Mutations in a minibinder designed against a terminase small subunit

The target is the terminase small subunit from Rhizobium sp.

Target sequence: MPRNKFGDERPDEDEVRSTRLQVLVTESEAAAIDNWGAGNKLKSKAEMVRQLFKIGLEAADKADTLEEQKLHLLNLKRRAAREITGVNARLRTTQTEEERTQILRRGLELMGDILMELILATADISTTATRIVAPAISRRSNPEVETALYAAGWTTAQGLDEASEQDMRERLRALQTLADRQSDLGEDDK

Starting binder sequence: MKFFLGRFLSPRERREAIRKIEREIEALEELLPYYAASGDASKKRLKRIAFSIAGTYKLKAELKGDEKYFKKGELIEEAAEEVFG

Computed backbone of the complex, before any changes:
Amino acid sequence: MPRNKFGDERPDEDEVRSTRLQVLVTESEAAAIDNWGAGNKLKSKAEMVRQLFKIGLEAADKADTLEEQKLHLLNLKRRAAREITGVNARLRTTQTEEERTQILRRGLELMGDILMELILATADISTTATRIVAPAISRRSNPEVETALYAAGWTTAQGLDEASEQDMRERLRALQTLADRQSDLGEDDK
Amino acid sequence: MKFFLGRFLSPRERREAIRKIEREIEALEELLPYYAASGDASKKRLKRIAFSIAGTYKLKAELKGDEKYFKKGELIEEAAEEVFG
């Protein structure tokens, strides 16, 4: 029984490219795909399409979650505006310093609760948006970049949580060096 | 604000808040090196992302009541300012 050219055991079946998809696209769609792929240093049309599938599927998978998170944030913003307006209105009608102090104390407690909710809503949106963006950015990575990141400690199991002060600076300097090199490769700046 | 964020949360709410903040840190830390490798990153953009990570560590410090995470955030800010200028 024939085997692939690499030996007697296949990769995991989920890793084998065994399915063909065929679609008709317009001339402008084909040009857009080629432009996108060239701007992202992809050299084969198959890879361009696979990366677009990955990006599109990730975005589609998270679209409802992101919309719910967005609506929650907008609702918190509206609540904050309403409560700020209400506190200001009460302060304008108060007659004593004791009343003023109570209005400010309760207002501060309410604003603290709203601020906490805003912080958590922002964390959720930031996480979801970042997960959508990361596949789009990763399409520009290549083996040389992965090697450089590994040498700088970015592909280890250690996050910044465990980095020492000197290690932190070294990791960030490595990123700066990598960014400068990538920019030089793609640009003839004066 | 005068309030500890964790003072107004039940234990369950506090754990969930910490989990959300930790997921954000993880996502941003994953994004930073890929942005550097993209060919489109400026020093200004890298610095903004690093500062976002630092701010999120400071929030983690407040939620956990653990000053070491605040100091981690300060370290990241100082290093990013030094390196990315």

All structures and effects described here are computed predictions, and none rests on a binding measurement.

The first design carries p.Phe8Leu, at a binder loop position where phenylalanine only grazes the target's Asp113. Predicted binding is unchanged. Leucine makes the same marginal contact, suggesting that the aromatic ring contributes little, and the starting binder remains the baseline.

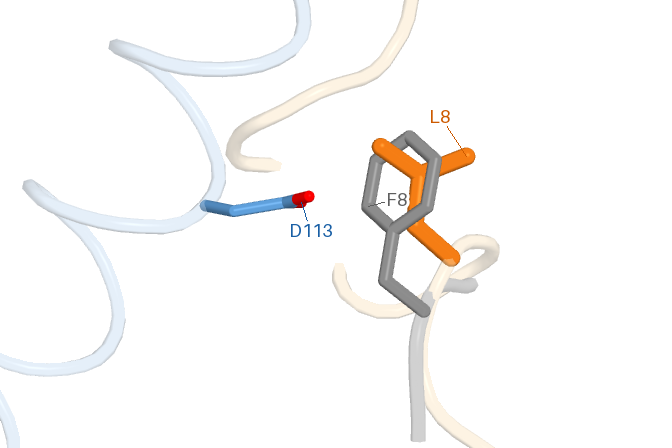
The p.Phe8Leu site beside target Asp113, with the old side chain in gray, the new one in orange and target residues in blue. Each close-up shows one of several predicted models, with close polar atoms joined by dashes; the discussion ignores those that don't recur across predictions.

In the binder's third helix, p.Ala79Leu replaces an alanine that rests against target Arg169. Predicted affinity increases, and this design becomes the baseline. Leu79 keeps the Arg169 contact and reaches target Met168, which binder Lys72 now touches too. The larger nonpolar side chain probably fills space between the methionine and the aliphatic stem of the arginine.

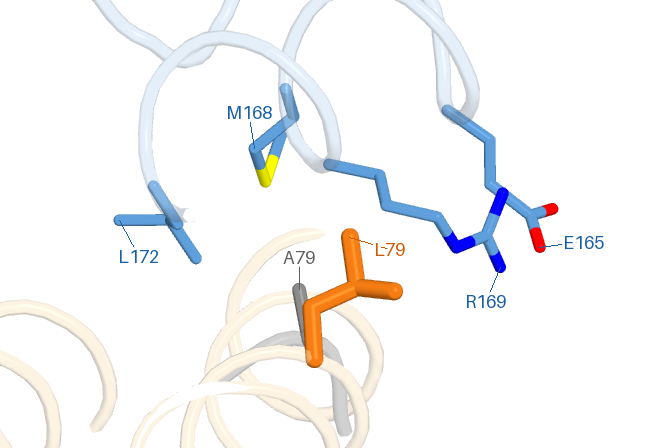
The p.Ala79Leu site with target Glu165, Met168, Arg169 and Leu172.

The mutation p.Ala27Ser adds a hydroxyl in the first helix, where the alanine packs against target Thr127 and Thr130. It makes no appreciable difference to predicted binding and is not retained. Serine touches only Thr130, but seems small enough to fit without disturbing the interface.

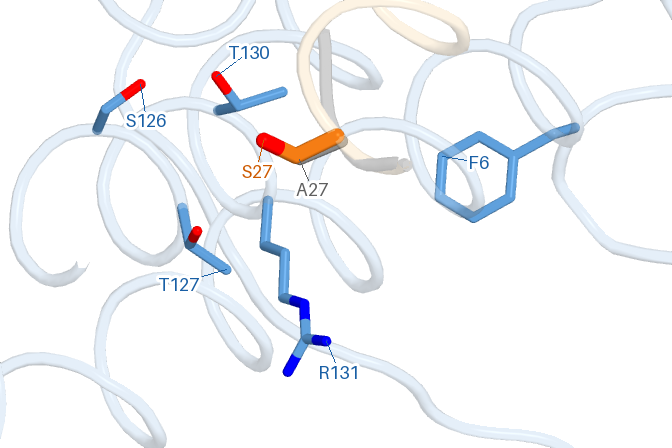
The p.Ala27Ser site with target Ser126, Thr127, Thr130 and Arg131.

With p.Ala27His, an imidazole ring replaces the same methyl group against the two threonines. The design is a poorer predicted binder than the baseline. Histidine touches both threonines and target Arg131, while binder Leu31 loses its contact with Thr130. The ring may be too bulky here, gaining contacts of its own at the expense of neighboring packing.

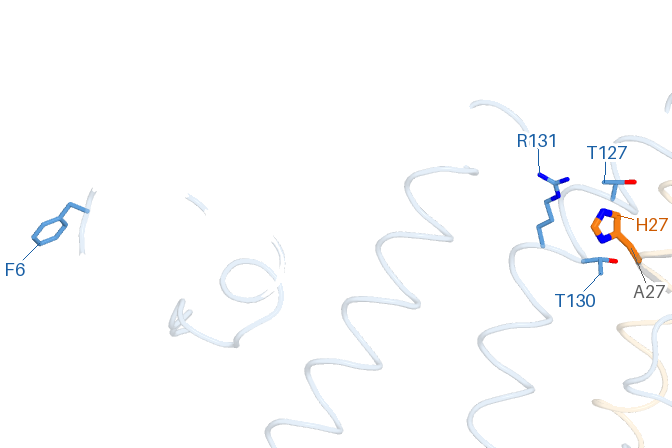
The p.Ala27His site with target Thr127, Thr130 and Arg131.

Earlier in the first helix, p.Ala17Ile alters an alanine that lies against target Leu120. Predicted binding is greatly reduced. Isoleucine contacts both Leu120 and Met116, and the binder's adjacent loop shifts its contacts, with Leu5 leaving Met116 and Phe4 meeting it. Although its nonpolar chemistry suits this patch, the β-branched side chain probably crowds a place where the chains approach closely.

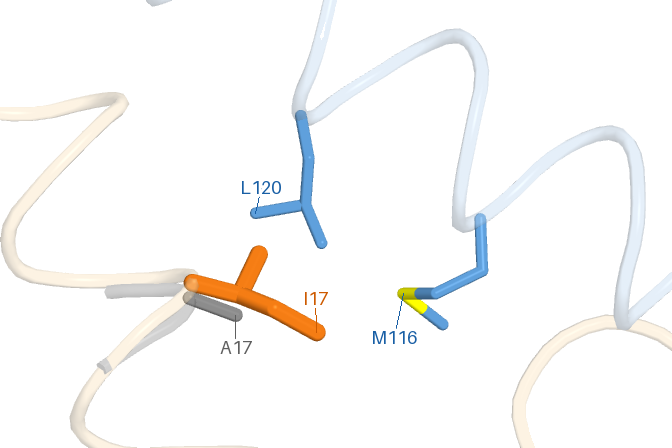
The p.Ala17Ile site with target Met116 and Leu120.

The next design, p.Ala27Glu, puts a negative charge where alanine meets target Thr127 and Thr130. It is predicted to bind more weakly than the baseline. Glutamate forms a salt bridge with target Arg131 but packs against neither threonine. Taken with the serine and histidine results, this suggests that small size matters more at position 27 than an additional polar interaction.

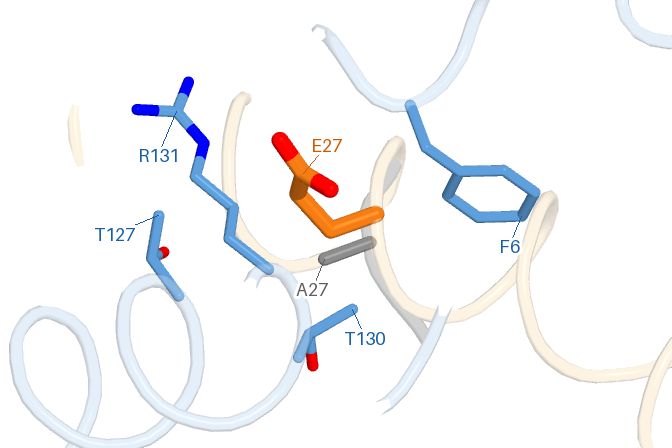
The p.Ala27Glu site with target Thr127, Thr130 and Arg131.

Further along the first helix, p.Tyr34Ala removes an aromatic ring that contacts target Ser138. Predicted binding is improved, and the mutation joins Leu79 in the baseline. Despite its size, Ala34 touches target Ala134 and Ile137 as well as Ser138. A likely explanation is that losing the ring lets the binder helix settle more snugly against the end of the target helix.

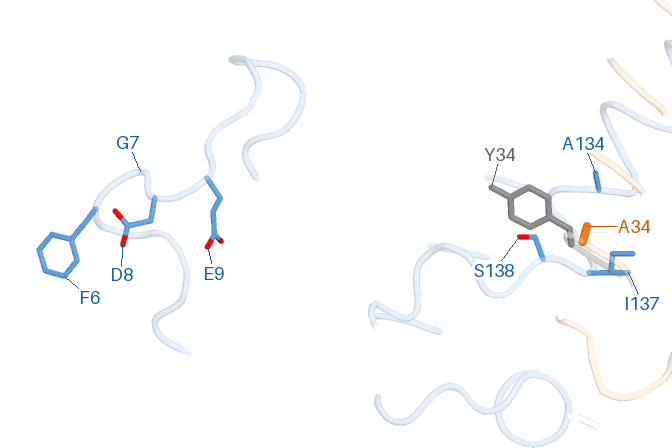
The p.Tyr34Ala site with nearby target residues, including Ala134, Ile137 and Ser138.

On this baseline, p.Ala27Ser is tested again, with the alanine still resting on target Thr127 and Thr130. Predicted affinity stays about level. This time serine preserves both threonine contacts, consistent with a site that accepts a small side chain but gains nothing from a hydroxyl. Ala27 is kept.

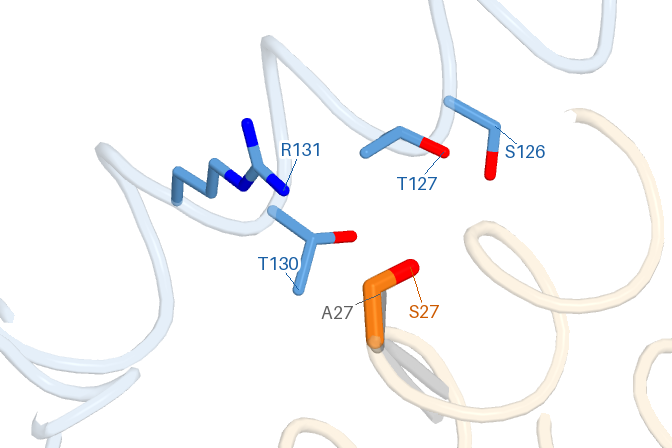
The p.Ala27Ser site on the updated baseline, with target Ser126, Thr127, Thr130 and Arg131.

In the second helix, p.Lys43Arg exchanges one basic residue for another at a position that packs against target Gln176. Predicted binding is essentially unchanged, so the lysine stays. Arginine maintains that contact and adds a salt bridge with target Asp180. If the pair is exposed to water, the cost of desolvating it may cancel much of its attraction.

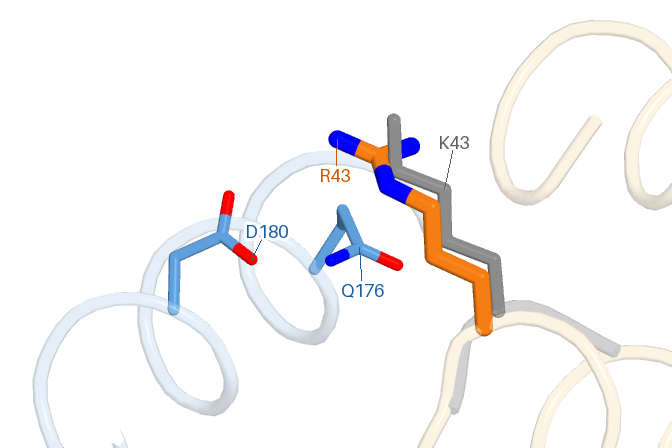
The p.Lys43Arg site with target Gln176 and Asp180.

The charge reversal p.Glu78Arg affects a third-helix residue with no consistent target contact in the baseline. The design is neither a better nor a poorer predicted binder and is set aside. Arg78 forms a salt bridge with target Glu165 but also lies near the positive Arg169, so attraction and repulsion may roughly balance.

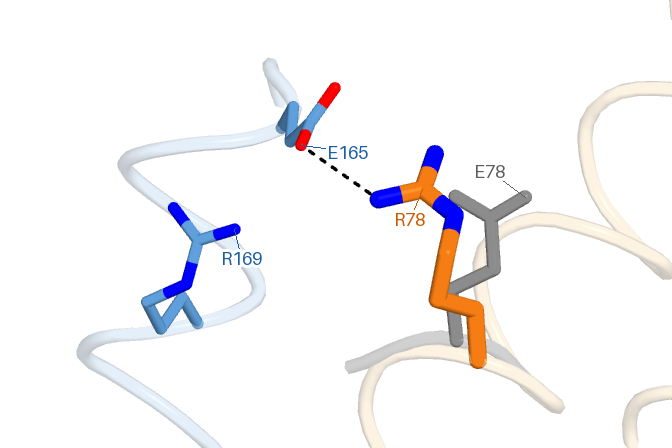
The p.Glu78Arg site with target Glu165 and Arg169.

The loop mutation p.Phe8Leu is now repeated on a baseline in which the phenylalanine has no stable contact with the target. Again, predicted binding is unaffected. Leucine makes no lasting contact either, which supports placing position 8 outside the working interface, and Phe8 remains.

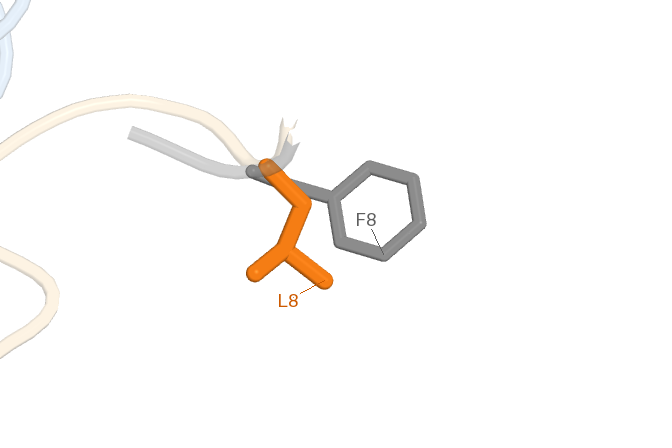
The p.Phe8Leu site on the updated baseline, with no target residue near enough to show.

The mutation p.Pro33Ile replaces a first-helix proline that packs against target Trp154. Predicted affinity decreases. Isoleucine touches Trp154 and Leu149, but several binder contacts disappear, including Leu32 with Trp154 and Lys72 with Leu160, while others appear elsewhere. Proline's compact ring, or the constraint it places on the backbone, may help seat this stretch of helix.

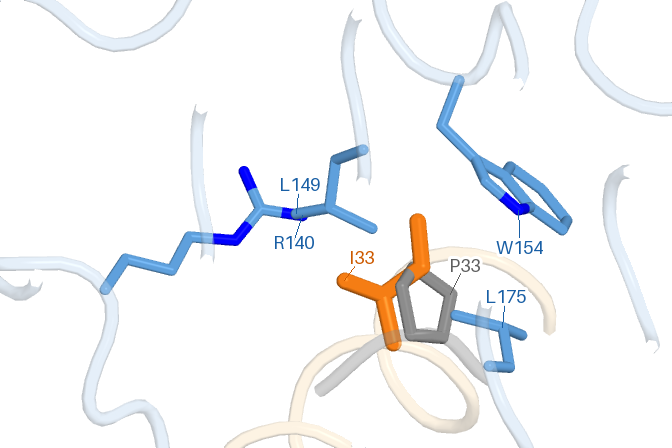
The p.Pro33Ile site with target Arg140, Leu149, Trp154 and Leu175.

One helical turn earlier, p.Glu29Tyr replaces a glutamate that touches target Gly159 and Leu160 and hydrogen-bonds to the Leu160 backbone. Predicted binding is comparable to that of the baseline, which is retained. Tyrosine packs against target Trp154, Thr156, Ala157 and Leu160 and hydrogen-bonds to Arg171. However, the bond to the Leu160 backbone is lost, as is the packing of binder Lys72 on that residue, so the design appears to trade one set of interactions for another of similar value.

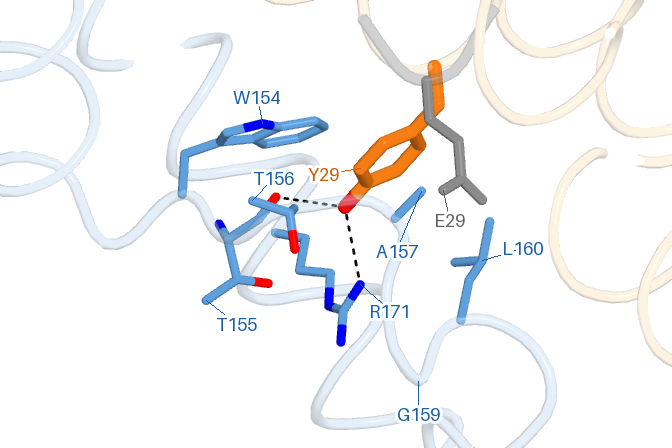
The p.Glu29Tyr site with target Trp154, Thr156, Ala157, Gly159, Leu160 and Arg171.

In the design carrying p.Lys20Asp, an acid replaces a first-helix lysine that packs against target Leu120 and Asp124 and forms a salt bridge with the latter. The result is a poorer predicted binder. Asp20 loses these interactions and places a negative charge beside Asp124. Repulsion and the loss of lysine's long aliphatic stem probably both contribute.

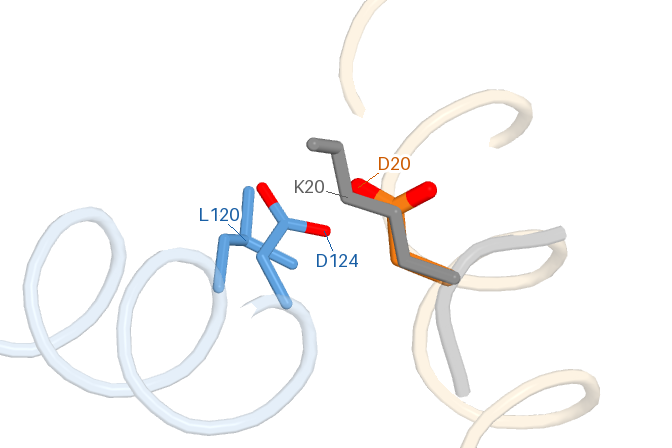
The p.Lys20Asp site with target Leu120 and Asp124.

The mutation p.Arg7Leu removes a positive charge from a loop position that does not reliably touch the target. No real change in predicted affinity follows, and the baseline stands. Leucine also stays clear of the target, so the change of chemistry presumably has little to act on.

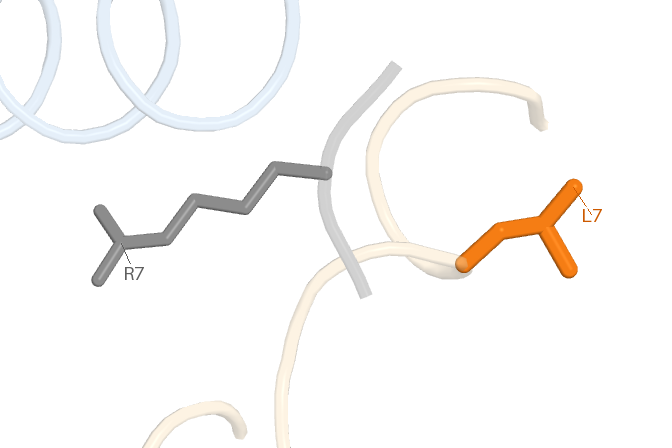
The p.Arg7Leu site, with the old binder superimposed on the new pose and no target residue near enough to show.

With p.Pro33Leu, a different aliphatic residue takes the place of the proline against target Trp154. This design is predicted to bind more weakly than the baseline. Like isoleucine, leucine reaches Leu149 as well as Trp154, but here binder Lys43, Glu82 and Val83 lose their packing on target Gln176, Arg169 and Arg173, respectively. Because leucine is favorable in helices and lacks a β-branch, the shared penalty seems to come from added bulk or from losing proline's geometry.

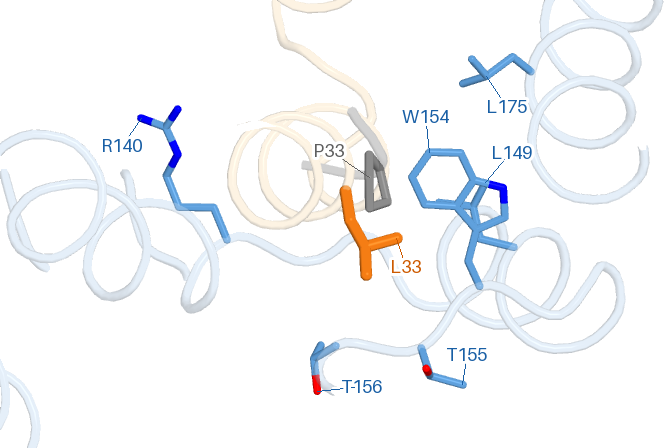
The p.Pro33Leu site with target Arg140, Leu149, Trp154, Thr155, Thr156 and Leu175.

In the first helix, p.Glu26Phe replaces a glutamate that forms a salt bridge with target Arg131. Predicted binding holds steady, and the mutation is not carried forward. Phenylalanine finds no persistent target contact, which suggests that the lost salt bridge is worth little.

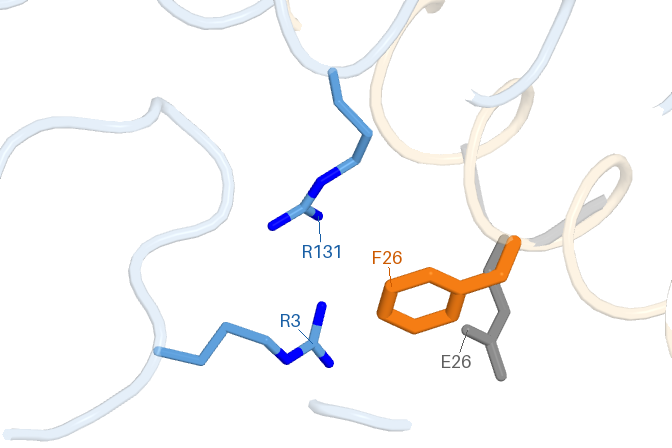
The p.Glu26Phe site with target Arg3 and Arg131.

The mutation p.Glu30Arg reverses the charge of a nearby residue that makes only faint contact with target Arg131 and Arg140. It leaves predicted affinity much as it was, and Glu30 is kept. The arginine merely brushes target Ala134, so neither side chain seems engaged enough for its charge to matter.

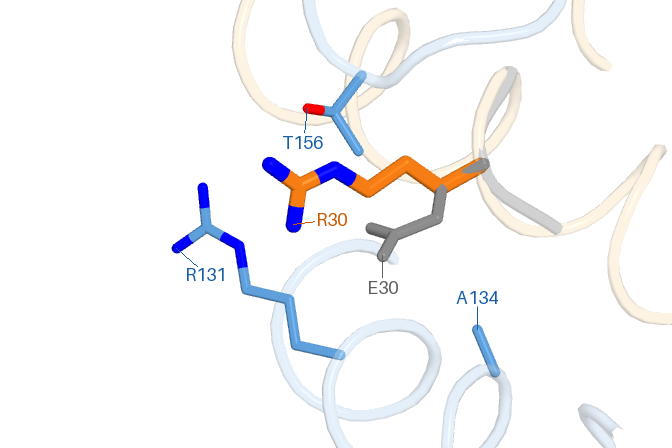
The p.Glu30Arg site with target Arg131, Ala134 and Thr156.

The best design overall combines p.Tyr34Ala and p.Ala79Leu. It is predicted to bind more tightly than the starting binder, and its interface is modelled with confidence.

Final binder sequence: MKFFLGRFLSPRERREAIRKIEREIEALEELLPAYAASGDASKKRLKRIAFSIAGTYKLKAELKGDEKYFKKGELIEELAEEVFG

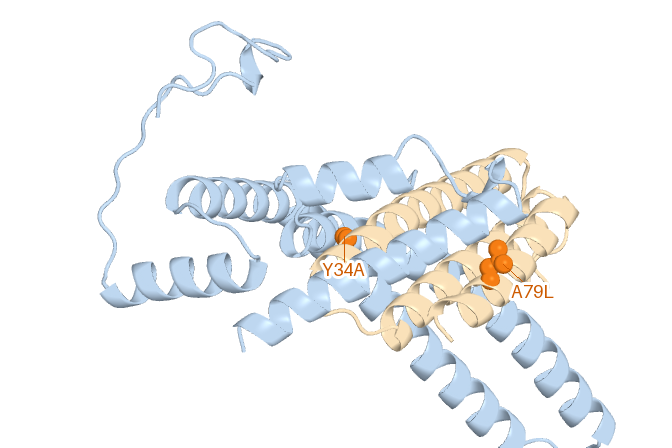
The final complex, with the target in pale blue, the binder in pale orange and the mutated side chains, Ala34 and Leu79, as orange spheres.

Against this target, the predictions favor a close fit along two helical surfaces. On the surface running from target Met116 to Ile137 and the adjoining Ser138, they favor small side chains at three binder positions: alanine at 17 against Leu120, alanine or serine at 27 against Thr127 and Thr130, and alanine at 34 against Ala134, Ile137 and Ser138. Position 20 is better served by lysine than by aspartate opposite target Asp124, and position 33 by proline than by leucine or isoleucine against Trp154. On the second surface there is room for more nonpolar bulk, with leucine preferred to alanine at 79 against target Met168 and Arg169.

Other binder residues support the modelled interface, although their individual importance is untested. Phe4, Leu5 and Leu9 cover target Met116, Glu24 hydrogen-bonds to Ser126 and Thr127, and Leu32 packs on Trp154 and Leu175. Tyr57 and Lys72 bond to the target backbone around Leu160 and Asp161, while Leu75, Ile76, Val83 and Phe84 pack along Met168 and Leu172, and Glu82 pairs with Arg169 and Arg173.

The mutations tried at binder positions 7, 8, 26, 29, 30, 43 and 78 are tolerated without predicted gain, even where they add a salt bridge or more packing. The predictions argue against enlarging Ala27, replacing Pro33 with a bulky aliphatic residue, placing an acid opposite target Asp124 and, most strongly, putting a bulky branched side chain such as isoleucine at position 17.